# Shaping a nanobody against human SRSF11

The nanobody covered a patch of β-strands on human serine/arginine-rich splicing factor 11 (SRSF11), together with the loops beside it. The strands offered phenylalanine, valine and isoleucine side chains among polar ones, and a long loop added prolines, serines and further hydrophobic surface. Every structure and binding effect described here came from computation, and none was measured.

Target sequence: EVIQVTNVSPSASSEQMRTLFGFLGKIDELRLFPPDDSPLPVSSRVCFVKFHDPDSAVVAQHLTNTVFVDRALIVVPYAEG

Starting nanobody: QVQLVETGGGLVQPGGSLRLSCTASGFTFSSYAMYWVRQAPGKGLEWLSGISGSGGSTSYARSVKGRFTISRDNAKNTLYLQMNSLQPDDTAVYFCVKEGTYTGSTYEIQYWGQGTQVTVSS

Modelled complex:
């Protein structure tokens, strides 16, 4: 029920990510690494999204290669490790 | 290829200090930002701190600012986290993370260490 969204634009906010993935289902938790307010200069961010319904997490993986802001997202299942 | 090995975790009393180390191999360490992330029992991942490849820029989550200090020694390929004034709610597995990067055409994935357990308990 958790996905890892990688290759997220450093210009994308957590609110924009909630809007995109919230279309697919109710979100229990969303975290952007580094967070929105981090001054660390980065070329990409990673977003972890926990859906209420695990089926939403499966559907969300089909957003891989969808351009969001300025680059294509890569959406994969979150694996502990 | 890429390997990140965390050490330095353990049991410490409240108010105590601990220094975590992360030894990196398989990539040009000085070229990449590094992060510390933790996961407390029953909770999600919490990003704690980041440091640029050169070490010139650092960032801290509000929950640890002033208590934790990130640093790196690029000659030894080692990332550090100095943790002071530890409290029971700092109990977690602490992960060393190599940033993912995007060059405008190629994305390199993040890599995570196996984590080291820190337990703060009397």

Both chains are numbered sequentially, without any antibody numbering scheme.

In the starting model, the nanobody's framework made much of the contact. Its V37, L45 and W47 gathered around target F33, while its L45 and W112 met target F48. CDR1 and CDR2 lay along the proline-rich loop, and CDR3 extended from target S43, S44 and V46 to T6, N7, R71 and I74.

## 1. Y102N

The first variant, Y102N in CDR3, was predicted to diminish binding greatly relative to the starting design. The tyrosine had rested against target N7 and R71 and made a backbone hydrogen bond to target S43. With asparagine, the nanobody could not be placed reliably. Asparagine has the same backbone groups, so the missing ring was the likelier cause.

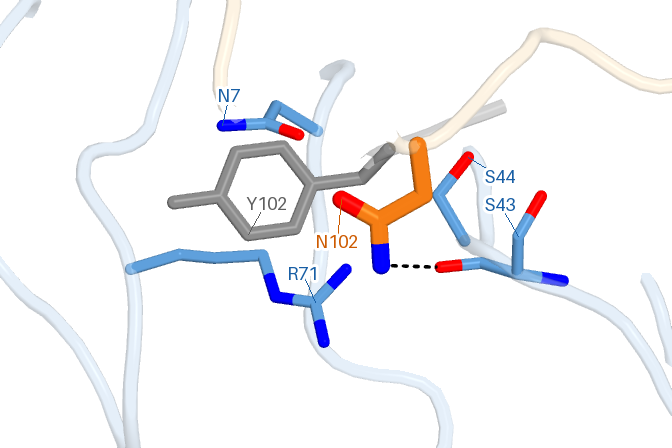
Y102N is shown near target N7, S43, S44 and R71, with the old side chain in gray, the new one in orange and target residues in blue. The close-ups each come from a single predicted structure, whose polar contacts are dashed; the text follows the consensus of the predictions, so the two can differ.

## 2. Y102L

With Y102L, the nanobody underperformed the starting design in silico by a wide margin. No dependable binding geometry emerged, so leucine's contacts could not be read. Hydrophobicity alone apparently did not substitute for tyrosine, whose flat ring may better suit the planar amide and guanidinium groups of target N7 and R71. The tyrosine stayed.

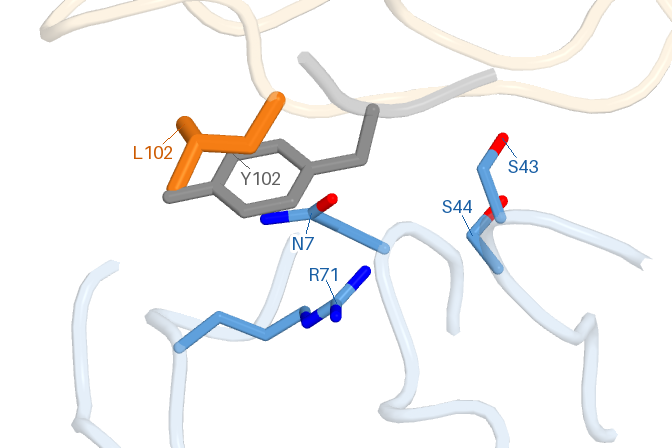
Y102L is shown with target N7, S43, S44 and R71.

## 3. Q110M

Q110M, later in CDR3, was expected to enhance affinity and became the best design so far. Glutamine had touched target V46; methionine kept that contact and also reached target F48. A flexible, nonpolar side chain plausibly made better use of this hydrophobic part of the strands than an amide had.

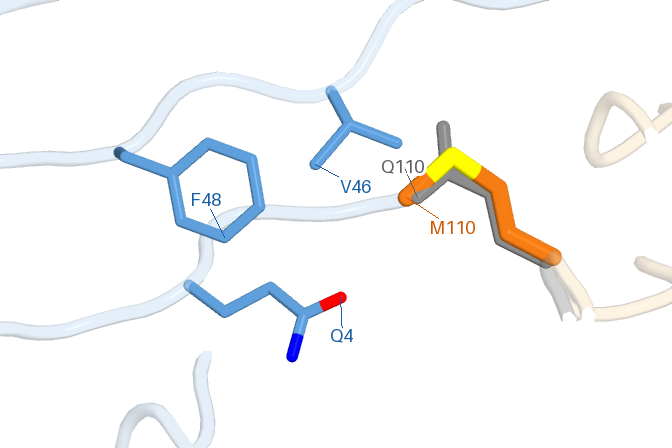
Q110M appears beside target Q4, V46 and F48.

## 4. T101N+Y107S

Adding T101N+Y107S in CDR3 gave what was expected to be a much weaker binder than the Q110M design. Binder T101 had only grazed target S43 and S44, whereas binder Y107 had lain against target T6, N7 and I74. The new complex was too uncertain to interpret. Losing the large ring was a plausible explanation, but neither replacement was tried alone. Both were dropped.

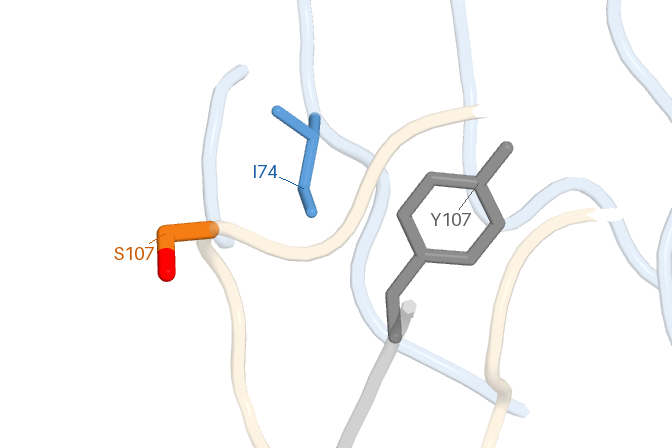
Y107S is shown near target I74, with the previous binder superimposed on the new pose.

## 5. M110D

M110D was predicted to boost binding slightly over the methionine version and was carried forward. Aspartate gave up the packing against target V46 and F48 and formed a hydrogen bond to target Q4. Elsewhere, binder Y107 gained a hydrogen bond to the backbone of target N7.

Position 110 thus seemed to have alternative ways of improving on glutamine: more hydrophobic contact, or a polar bond from a shorter side chain. The latter may also have let CDR3 settle a little differently.

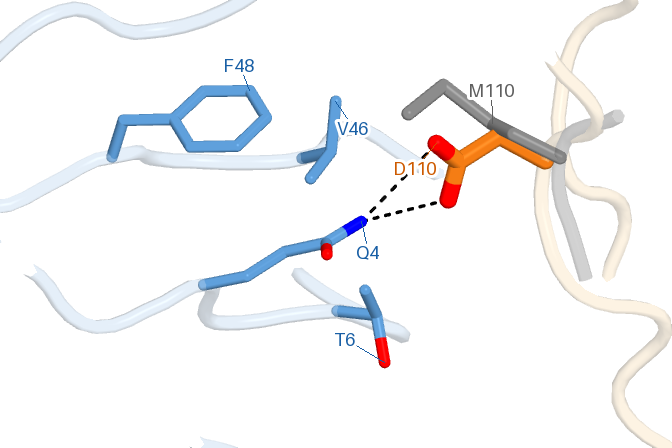
M110D is shown among target Q4, T6, V46 and F48.

## 6. Y102E

On the D110 design, Y102E was expected to reduce affinity sharply and was not kept. Glutamate only brushed target N7, and both the packing against target R71 and the backbone hydrogen bond to target S43 were gone. The effects spread: binder L45 lost target F33 and Y78, and binder Y107 lost target T6.

New contacts from CDR1 and CDR2 to target F33, P41 and V42 did not compensate. Although an acid might have paired with target R71, no salt bridge appeared, which again pointed to a need for the ring.

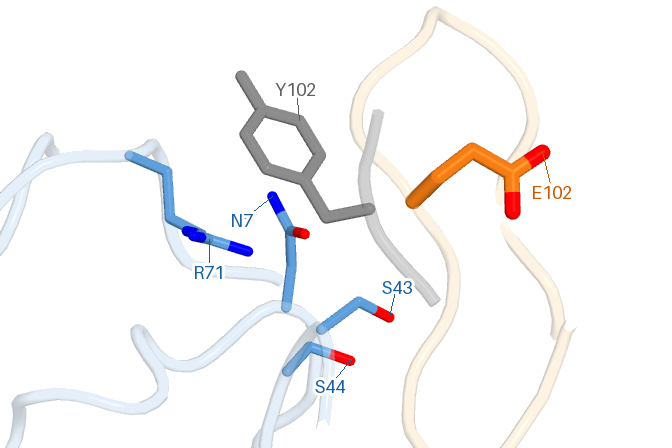
Y102E is shown alongside target N7, S43, S44 and R71.

## 7. A33T+S57I

A33T+S57I, in CDR1 and CDR2 respectively, left predicted binding about level with the best design so far. Alanine had made no consistent contact, while threonine touched target L40 and V42 and hydrogen-bonded to the backbone of target P41. Isoleucine covered target P39, L40 and P41, a stretch the serine had hardly reached.

The neighboring contacts shifted too. Binder W47 and S52 picked up target L40 and P41 respectively, but binder Y35 traded target P34 and L40 for F33, and binder S59 lost its hydrogen bond to target S38. Gains and losses apparently canceled, and the pair was not adopted.

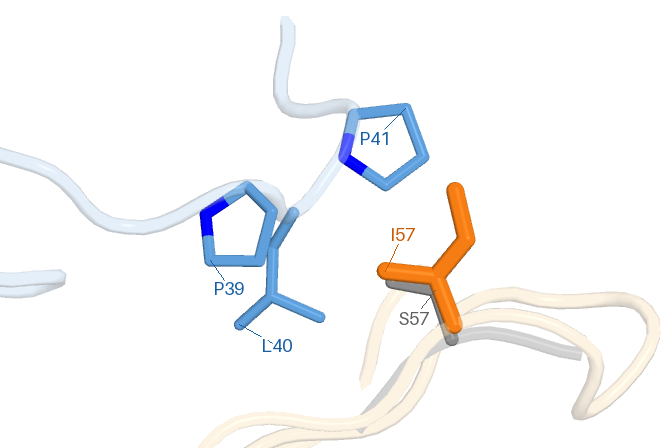
S57I is shown against target P39, L40 and P41.

## 8. S59K

The CDR2 replacement S59K heavily underperformed the D110 design in silico. Serine had hydrogen-bonded to target S38 and sat against target P39. With lysine there was no trustworthy model of the complex. A long, charged side chain may fit poorly where a small hydroxyl had approached the loop closely. Serine was retained.

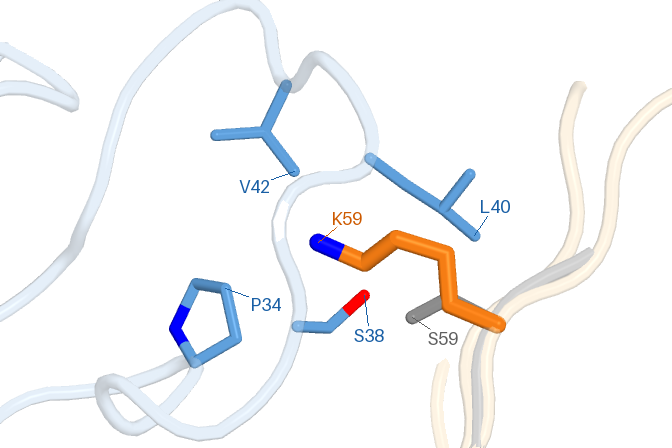
S59K is shown with target P34, S38, L40 and V42, with the previous binder overlaid on the new pose.

## 9. S57I

S57I alone was expected to enhance affinity slightly, and it joined D110 in the best design so far. In place of serine's glancing contact, isoleucine again lay against target P39, L40 and P41, a nonpolar stretch suited to an aliphatic side chain. This time the other contacts survived, including the bond from binder S59 to target S38. The comparison suggested that A33T had offset this small benefit in variant 7.

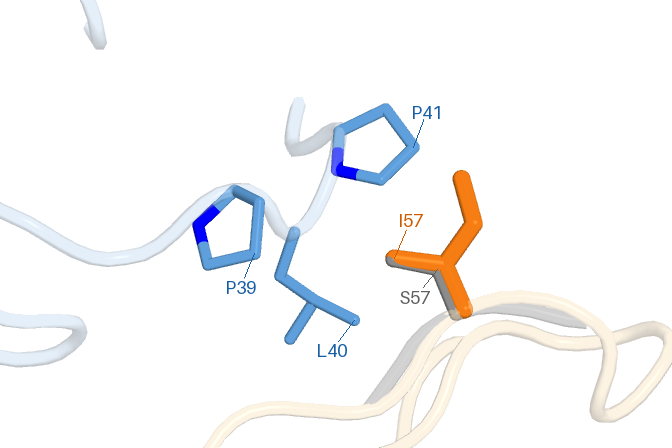
S57I appears next to target P39, L40 and P41.

## 10. I57F

I57F was predicted to diminish binding severely, so isoleucine remained. Isoleucine had fitted against target P39, L40 and P41, but the phenylalanine variant found no convincing placement. A rigid aromatic ring was perhaps too large or awkwardly shaped for that stretch, though no reliable contacts were available to confirm this.

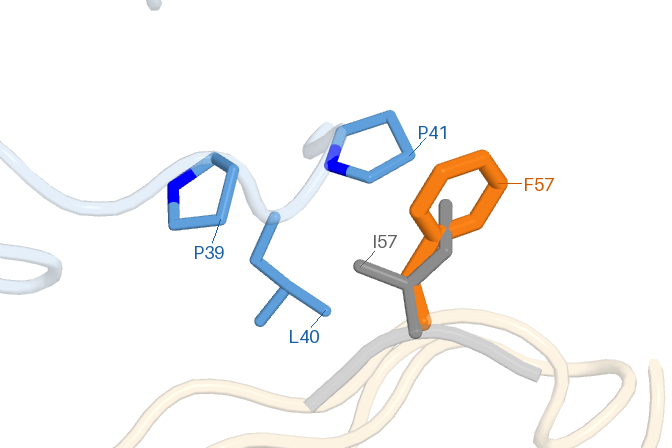
I57F is shown with target P39, L40 and P41.

## 11. A33T+Y35W+I57T

The combination A33T+Y35W+I57T was expected to bind about as well as the best design so far and was set aside. Tryptophan at binder position 35 kept tyrosine's contact with target P34, let go of L40, and reached F33 and V46. Binder T33 met target L40 and bonded to the backbone of target P41, while binder T57 touched the same residues as isoleucine had.

As in variant 7, binder W47 and S52 gained loop contacts and the hydrogen bond to target S38 disappeared. The loop seemed to be held differently, with no net advantage.

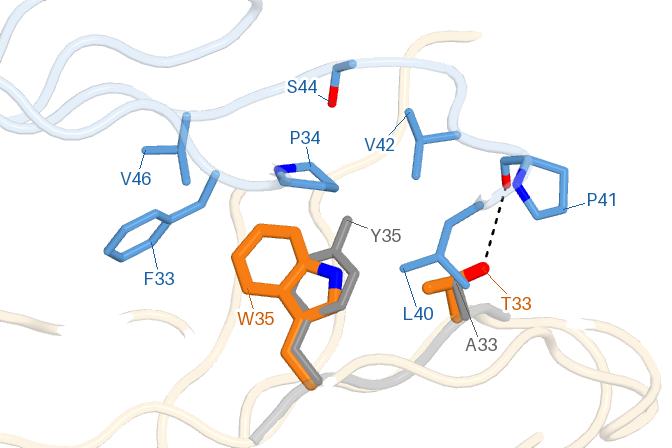
Y35W+A33T is shown among target F33, P34, L40, P41, V42, S44 and V46.

## 12. S59Q+E99I+Y102H

Together, S59Q+E99I+Y102H were expected to reduce affinity greatly, and none was kept. In CDR3, E99 had made only marginal contact with target V42 and S43. Binder S59 had engaged target S38 and P39, and binder Y102 had engaged target N7, S43 and R71.

The altered nanobody could not be positioned with confidence. Positions 59 and 102 had each been sensitive to other replacements, so this variant could not reveal whether histidine alone would serve in place of tyrosine.

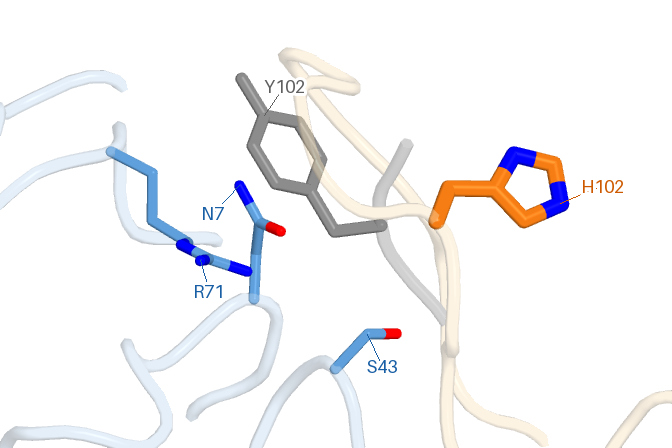
Y102H is shown near target N7, S43 and R71.

## 13. A33T+I57T+I109Y

A33T+I57T+I109Y slightly underperformed the best design so far in silico and was not carried forward. In CDR3, I109 had touched target T6, whereas tyrosine lay against target I74. Binder T33 engaged target L40, V42 and the P41 backbone, and binder T57 preserved isoleucine's contacts.

Binder Q39 gained a hydrogen bond to target E80, and binder W47 and S52 added loop contacts. However, binder Y35 lost target L40, and the hydrogen bonds to target S38 and the N7 backbone vanished. These losses may have tipped the balance, but no single replacement could be blamed.

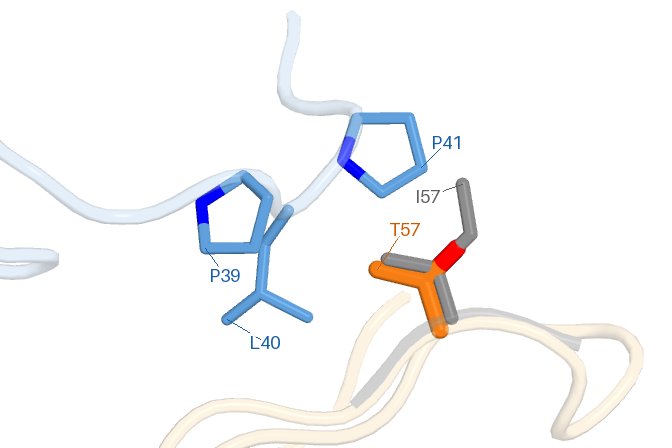
I57T is shown beside target P39, L40 and P41.

## 14. A33T+Y35W

With A33T+Y35W, predicted affinity was essentially unchanged, and the pair was not adopted. The contacts resembled those of variant 11: binder W35 met target F33, P34 and V46, while binder T33 took up target L40 and the P41 backbone. Binder Q39 bonded to target E80, but the bond to target S38 was lost, as in every variant containing A33T. The similar outcomes suggested that, alongside this pair, isoleucine and threonine served about equally at position 57.

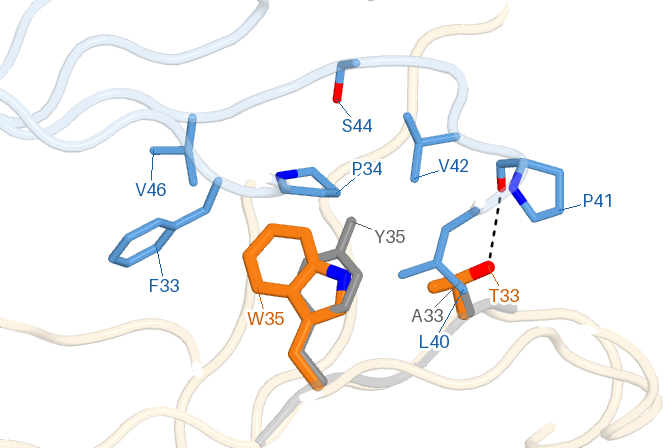
Y35W+A33T appears with target F33, P34, L40, P41, V42, S44 and V46.

## The final design and what SRSF11 wants

The best design overall was variant 9, carrying S57I+Q110D relative to the start. It was expected to be a much stronger binder than the starting nanobody, although its interface was modeled with only moderate confidence.

Final nanobody: QVQLVETGGGLVQPGGSLRLSCTASGFTFSSYAMYWVRQAPGKGLEWLSGISGSGGITSYARSVKGRFTISRDNAKNTLYLQMNSLQPDDTAVYFCVKEGTYTGSTYEIDYWGQGTQVTVSS

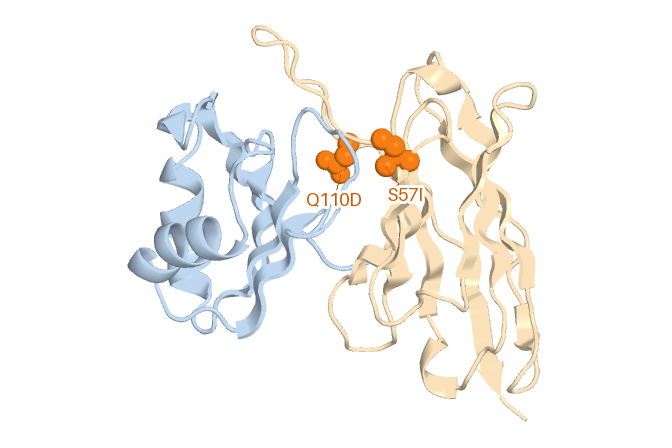
The whole final complex is shown with the target in pale blue, the binder in pale orange and the side chains that differ from the start as orange spheres.

The predictions favored a binder with hydrophobic framework residues (V37, L45, W47 and W112) over target F33 and F48, although these positions were never varied. In CDR3, they favored tyrosine at 102 against target N7 and R71 and, less certainly, tyrosine at 107 against target T6, N7 and I74. At binder position 110, an aspartate bonding to target Q4 narrowly surpassed a methionine on the hydrophobic patch. Along the target's proline-rich loop, they favored a medium-sized, branched side chain such as isoleucine at binder position 57, and a small hydrogen-bonding serine at 59.

The predictions argued against asparagine, leucine or glutamate at binder position 102, lysine at 59 and phenylalanine at 57. They also gave no advantage to extra CDR1 contacts that came at the expense of existing ones on the loop.